Fitting a minibinder to FmdE

A lysine stood out from one of the target's helices, offering a partner both a greasy stem and a positively charged tip. The target was FmdE, of the molybdenum formylmethanofuran dehydrogenase operon in Intestinibacter, and the partner was a 66-residue helical minibinder. Every structure and binding effect described here was computed, not measured.

Target sequence: MKFDKELWEKVTEFHGHKCPGIAMGFKMCEAVVLEMDVNTLEDEVICISENKTCPVDAVRFIFGCTEDNQKLEIRPSDNLAFSFFNKVNGEKLKVQLRELNKDKKMDKNECMNYILNANPFDLVVFSEPVFGF

Starting binder: SREELLEKVVDLMPDAYEDFKRRNGIDDASDDEKEEFAFQNYDEVSAMLYFLGERDLLAELLRRFR

Folding the sequences together gives this model.
């Protein structure tokens, strides 16, 4: 799966609009696909999200993880984080969004553009999932 | 504080705030009206506060709109 303009447009169409939150989720999913051995179309992947807002729609679209198909569970915390488990190969990974430098003042459009143009590995921290699968 | 949170929300989304005032016939929004604006935009506001490192304001938002 390529994280290009075409995919971005599809993800935002699914979400219903363009915003910094869906951009964060998009980049977090890109980071996971680059770091983890996963085929988003063929593998059975489950996700535990610590966030319940806009970023989660990127997971729903890209990985097909939803509450209805029992592949997505929301366990809220103060963090923007997703924990993935690939049931096909046993790999698991937690991705969490970094904070930007406090010296920057950005509005909505500036935040979205910054996020979309950033290297995904500069936006995130990886760790082992704490939650049991 | 509440006032600091609401001023930050307005500054993050100035065009949306002006549109909110226009749609609701508001000239000079009260803190309660600004709070309603923040609630209507909770998803975007929370994500931006997190990303910008505004931890105290994010905690305030989460306490109010849980």
């Amino acid at each position: 799966m390529k994280f290009d303009k075409e995919l971005w447009e599809k993800v935002t169409e699914f979400h219903g609009h363009k915003c910094p939150g869906i951009a964060m989720g998009f980049k977090m999913c890109e980071a996971v696909v680059l770091e983890m051995d996963v085929n988003t179309l063929e593998d059975e992947v489950i996700c535990i999200s610590e966030n319940k807002t806009c970023p989660v729609d990127a997971v729903r679209f890209i990985f097909g993880c939803t509450e209805d198909n029992q592949k997505l569970e929301i366990r809220p915390s103060d963090n923007l984080a997703f924990s993935f488990f690939n049931k096909v190969n046993g790999e698991k990974l937690k991705v969490q969004l970094r904070e930007l430098n406090k010296d920057k003042k950005m509005d909505k459009n500036e935040c979205m553009n910054y996020i979309l143009n950033a290297n995904p590995f500069d936006l995130v921290v990886f760790s082992e999932p704490v939650f049991g699968f | 504080s509440r006032e600091e949170l609401l001023e930050k929300v307005v500054d993050l989304m100035p065009d949306a705030y002006e549109d909110f005032k226009r749609r609701n016939g508001i000239d000079d929004a009260s803190d309660d009206e600004k709070e309603e604006f923040a609630f209507q935009n909770y998803d975007e506001v929370s994500a931006m506060l997190y990303f910008l490192g505004e931890r105290d304001l994010l905690a305030e938002l989460l306490r109010r709109f849980r």

That lysine, K108, initially met the binder's L12, M13, E44 and M48. Most other contacts came from the binder's third helix, where F51 nestled among hydrophobic target side chains. Each design was made from the best one so far, the incumbent.

Design 1 combined S to V at position 46, R to Q at position 55 and L to I at position 62. In the fourth helix, R55 had formed a salt bridge with target E99, while S46 and L62 only grazed target T53 and D78. Under these edits, predicted binding was worse, and the starting design stayed. No reliable pose emerged. Losing the charge pair may have hurt, but that edit was not tested alone.

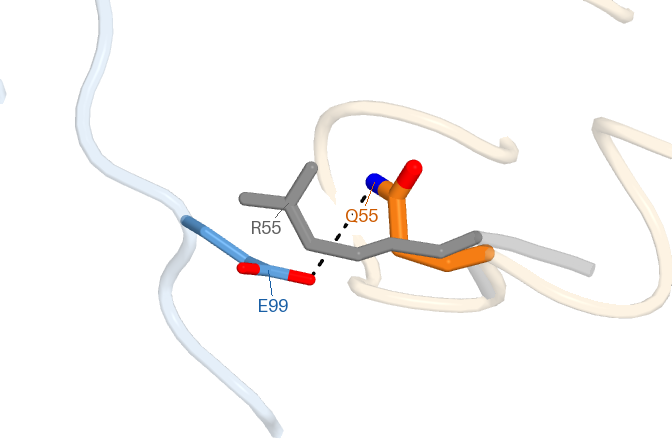
R to Q at position 55 beside target E99, with the old side chain gray, the new one orange and the target blue. Dashes in these pictures mark polar contacts in a single prediction; the text goes by what most predictions agree on, which may be fewer bonds.

Design 2 made M to L at position 48, G to L at position 53 and L to Y at position 62. M48, in the third helix, had rested against target P20, K108 and C111; the loop residue G53 and L62 hardly reached the target. What the edits did to modelled binding was weaken it. The binder could not be placed with confidence, leaving the cause open.

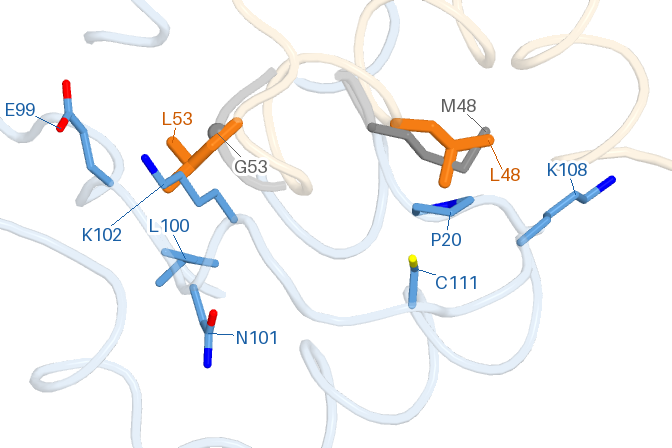
M to L at position 48 and G to L at position 53, near target P20, E99, K108 and C111.

Design 3 brought L to W at position 12, F to L at position 51 and L to Y at position 52. L12 had shared a backbone hydrogen bond with target K108, F51 had sat among target M24, L97, L100, Y114 and I115, and L52 had touched target C111. Adding these edits was expected to make binding weaker. The pose was uncertain, though reshaping neighboring hydrophobic residues could plausibly have spoiled the fit.

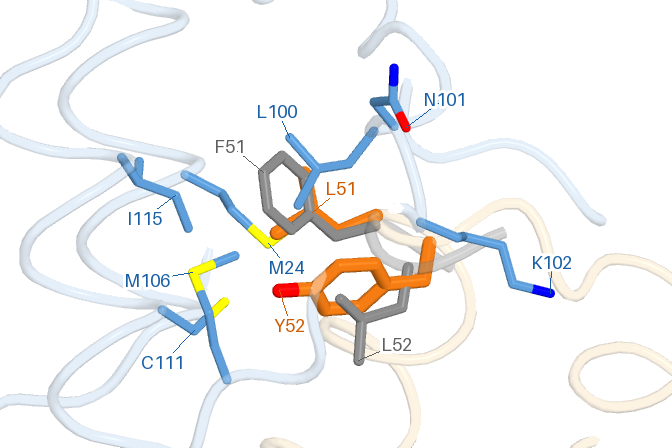
F to L at position 51 and L to Y at position 52, near target M24, M106, C111 and I115.

Design 4 changed L to R at position 62, where the fourth helix had only brushed target D78. With this edit, what we saw in the prediction was far tighter binding, and the design became the incumbent. The arginine lay against D78, formed a salt bridge with it and hydrogen-bonded to its backbone. A long, positive side chain apparently made use of an acid that leucine could not pair with.

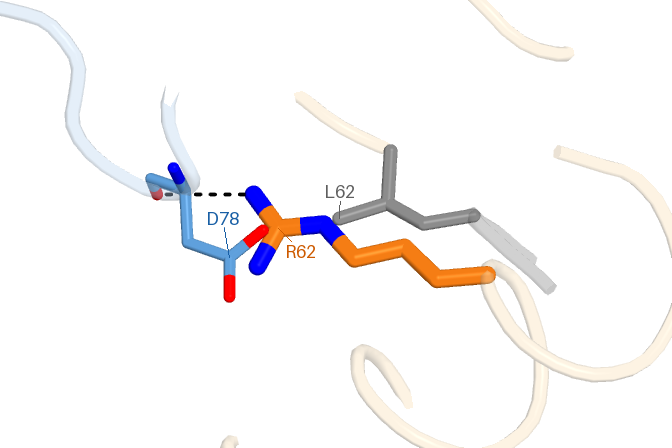
L to R at position 62, beside target D78.

Design 5 changed L to I at position 12, the first-helix residue whose backbone bonded to target K108. Once the edit was introduced, the binder became a far weaker one in the model. The backbone bond survived, but binder M13, Y50 and L52 lost contact with target K108, Q96 and C111 respectively, while M48 and F51 gained some packing. Isoleucine branches close to the backbone and may have disturbed how the helices sat together.

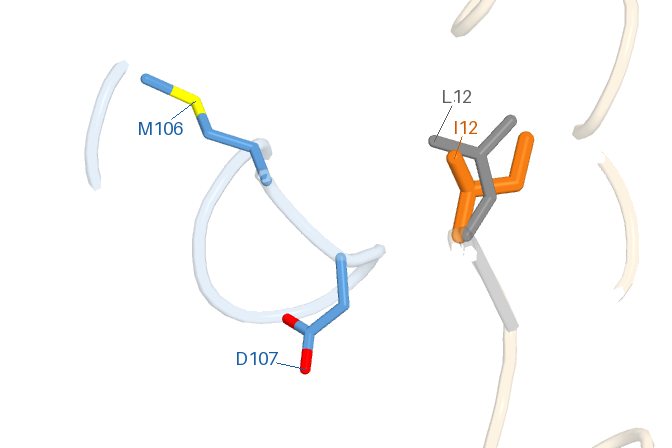
L to I at position 12, near target M106 and D107.

Design 6 changed M to F at position 13, a loop residue that had leaned on target K108 at the start. Under this edit, computed binding was far worse. There was no trustworthy pose to explain why, although a rigid ring might not fit where flexible methionine did.

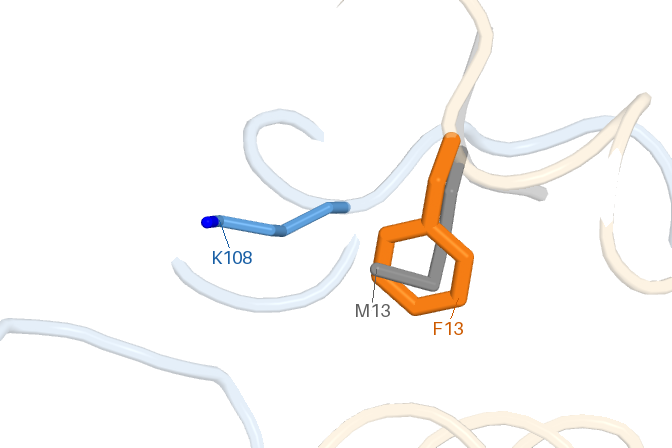
M to F at position 13, beside target K108.

Design 7 changed Y to D at position 50, in the third helix. The tyrosine had covered target N79, L80 and L97, with hydrogen bonds to Q96 and the backbones of L80 and L97. The edit's predicted effect was to weaken binding. Aspartate scarcely reached L80, and binder F51 shifted from target L97 toward K102 and C111. The short acid probably gave up the ring's contacts for too little in return.

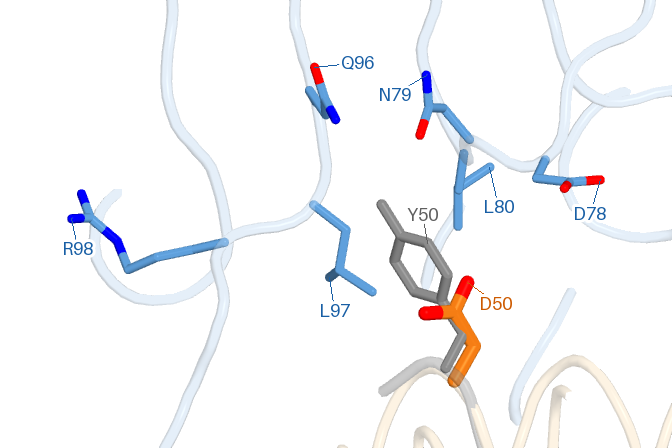
Y to D at position 50, near target N79, L80, Q96 and L97.

Design 8 changed A to D at position 16, a second-helix site with no lasting target contact. Adding it was predicted to make binding tighter, so D16 joined R62 in the incumbent. The aspartate formed a salt bridge with target K108, already a partner of binder E44. The lysine's tip seemed to have room for another acid.

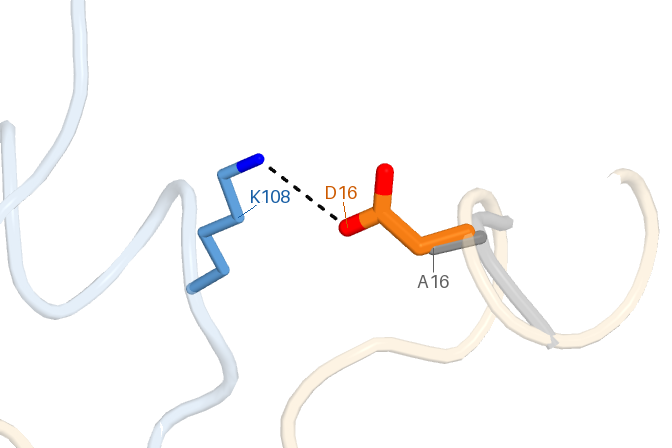
A to D at position 16, beside target K108.

Design 9 changed F to V at position 51, whose ring had contacted target M24, L97, L100, Y114, I115 and L123. With valine there, the model showed far looser binding. It touched target M24, L100 and C111 and kept the backbone bond to L100, but missed the rest of the pocket. Being hydrophobic was evidently not enough without the ring's reach.

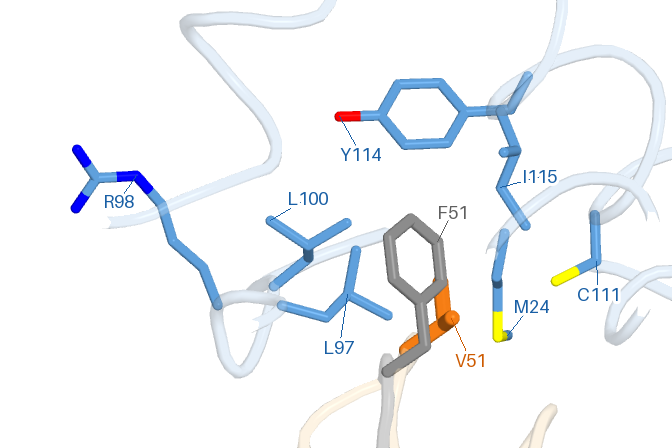
F to V at position 51, among target M24, L97, L100, Y114 and I115.

Design 10 combined A to W at position 47, L to A at position 52 and R to T at position 62. In the third helix, A47 had touched target M24, and L52 target M106 and C111, while R62 held target D78. Once these edits were in, the binder was predicted to be far weaker. No dependable pose was found. Crowding at 47, lost packing at 52 and the missing salt bridge were all possible causes.

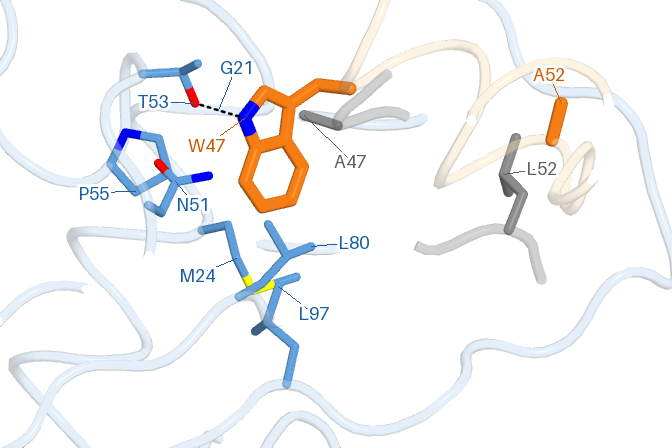
A to W at position 47 and L to A at position 52, with target G21, M24, T53 and P55.

Design 11 combined D to E at position 11, A to D at position 47 and Y to N at position 50. D11, in the first helix, had skimmed target D107, A47 had met target M24, and Y50 had spanned target L80 and L97. Under these edits, modelled binding was better, and all three entered the incumbent.

D47 tucked against target G21 and P55 and hydrogen-bonded to target T53 and the backbone of C54. E11 and N50 made only glancing contact, and F51 moved its backbone bond from target L100 to K102. A carboxylate suits hydroxyl and backbone amide donors, so D47 may have offset the lost tyrosine, but no design separated the three edits.

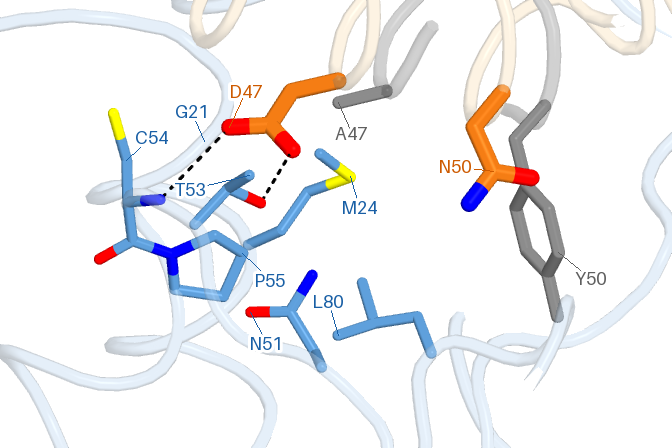
Y to N at position 50 and A to D at position 47, near target G21, T53, C54, P55 and L80.

Design 12 changed E to K at position 44, in the third helix. The glutamate had lain against target C19 and paired with target K108. What the edit did to predicted binding was weaken it. The new lysine touched target H17 but put a positive charge close to K108, probably turning attraction into repulsion.

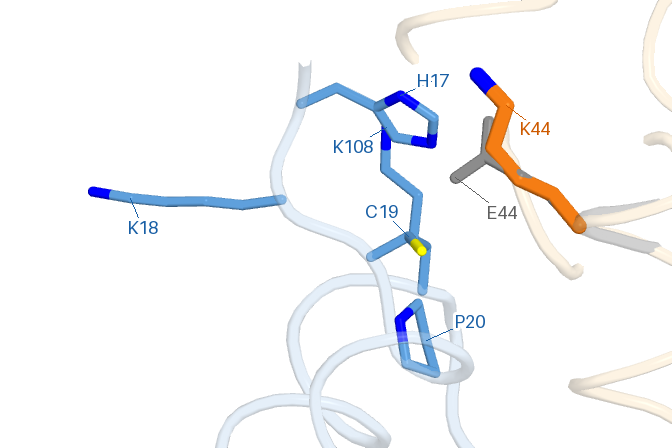
E to K at position 44, near target H17, C19 and K108.

Design 13 changed F to Y at position 51, which by then lay against target M24, K102, C111, Y114 and I115. Adding the hydroxyl was expected to make binding weaker. The ring traded target K102 and Y114 for L97 and L100, and binder L52 came away from target K104 and M106. Accommodating a polar tip in a greasy pocket may have displaced this end of the helix.

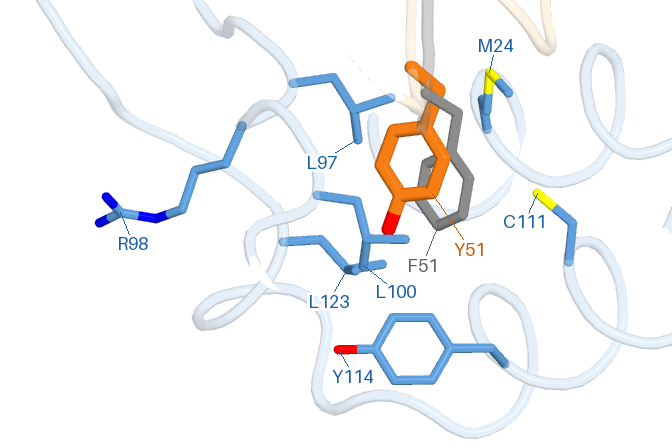
F to Y at position 51, among target M24, L97, L100, C111 and Y114.

Design 14 changed L to Y at position 52, at the end of the third helix, where leucine had fitted among target K104, M106 and C111. With this edit, we saw far looser computed binding. Tyrosine gained a hydrogen bond to the M106 backbone but lost C111, and binder F51 let go of target K102. The new bond apparently could not make up for the poorer fit.

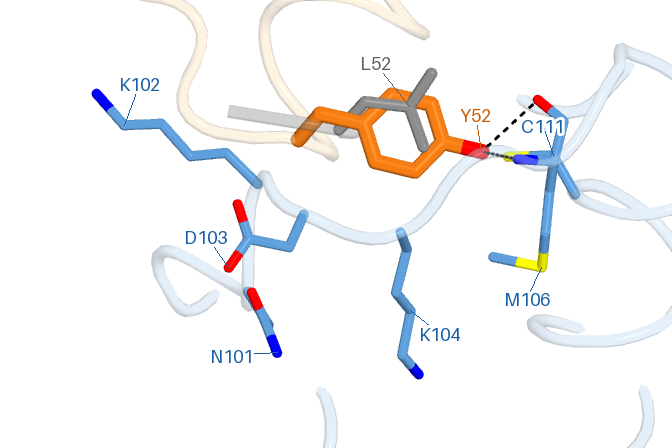
L to Y at position 52, near target K102, K104, M106 and C111.

Design 15 changed L to F at position 52, replacing the same leucine beside target K104, M106 and C111. Once it was introduced, the binder became weaker in the prediction. Phenylalanine kept M106 and C111 but lost K104, as did binder K8, and F51 again left target K102. Both rings fell short, suggesting that this spot preferred leucine's smaller, branched shape.

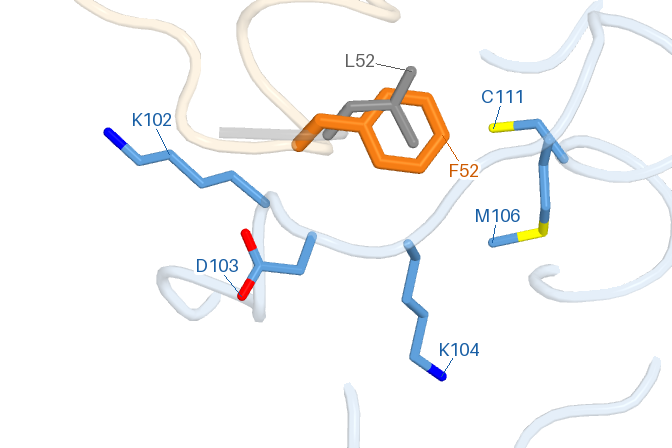
L to F at position 52, near target K104, M106 and C111.

Design 16 changed K to Q at position 8, where the first-helix lysine had hydrogen-bonded to the backbone of target K104. Under this edit, predicted binding was worse. Glutamine found no stable partner, and binder F51 and L52 lost target K102 and K104 respectively. The longer lysine may have helped hold that target loop against the binder.

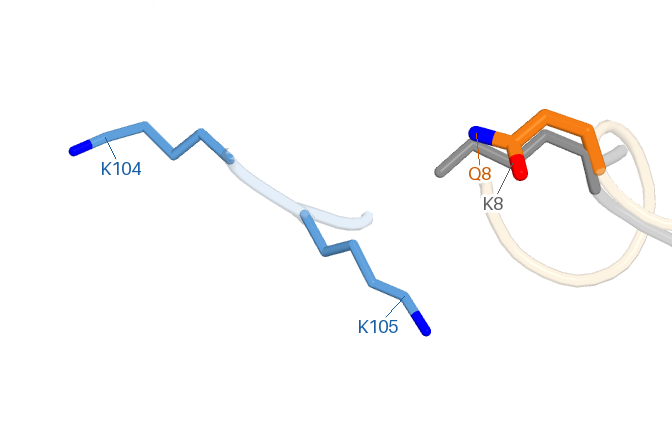
K to Q at position 8, near target K104 and K105.

The best overall was design 11, carrying E11, D16, D47, N50 and R62. It had a confidently modelled interface and was predicted to bind far better than the start.

Final binder: SREELLEKVVELMPDDYEDFKRRNGIDDASDDEKEEFAFQNYDEVSDMLNFLGERDLLAELRRRFR

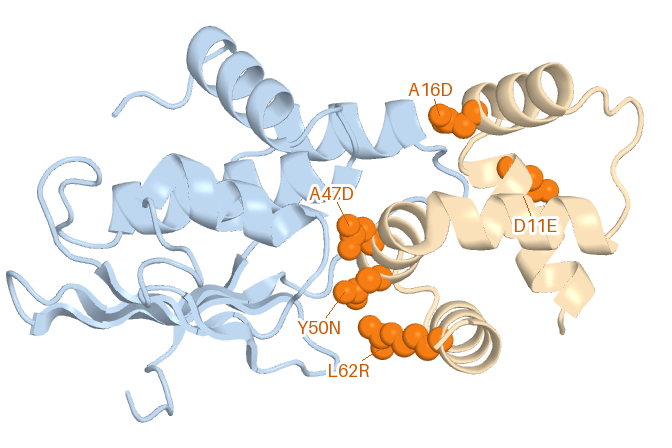
The whole final complex, with the target pale blue, the binder pale orange and the side chains that differ from the start as orange spheres.

For this target, the predictions favored a snug hydrophobic center surrounded by matched charges. The center was binder F51, against target M24, C111, Y114 and I115, flanked by binder M48 and L52. Around it, they favored acids at binder positions 16 and 44 for target K108, arginine at 62 for target D78, and lysine at 8 for the backbone of target K104. Aspartate at 47 suited the polar groups of target T53 and C54, though it was only seen together with binder E11 and N50.

The predictions argued against valine or tyrosine at binder position 51, aromatic rings at 52 or 13, a positive charge at 44, and exchanging Y50 for aspartate on its own. Even isoleucine for leucine at 12 carried a large predicted cost, so a residue that meets this target through its backbone may still need a particular side chain.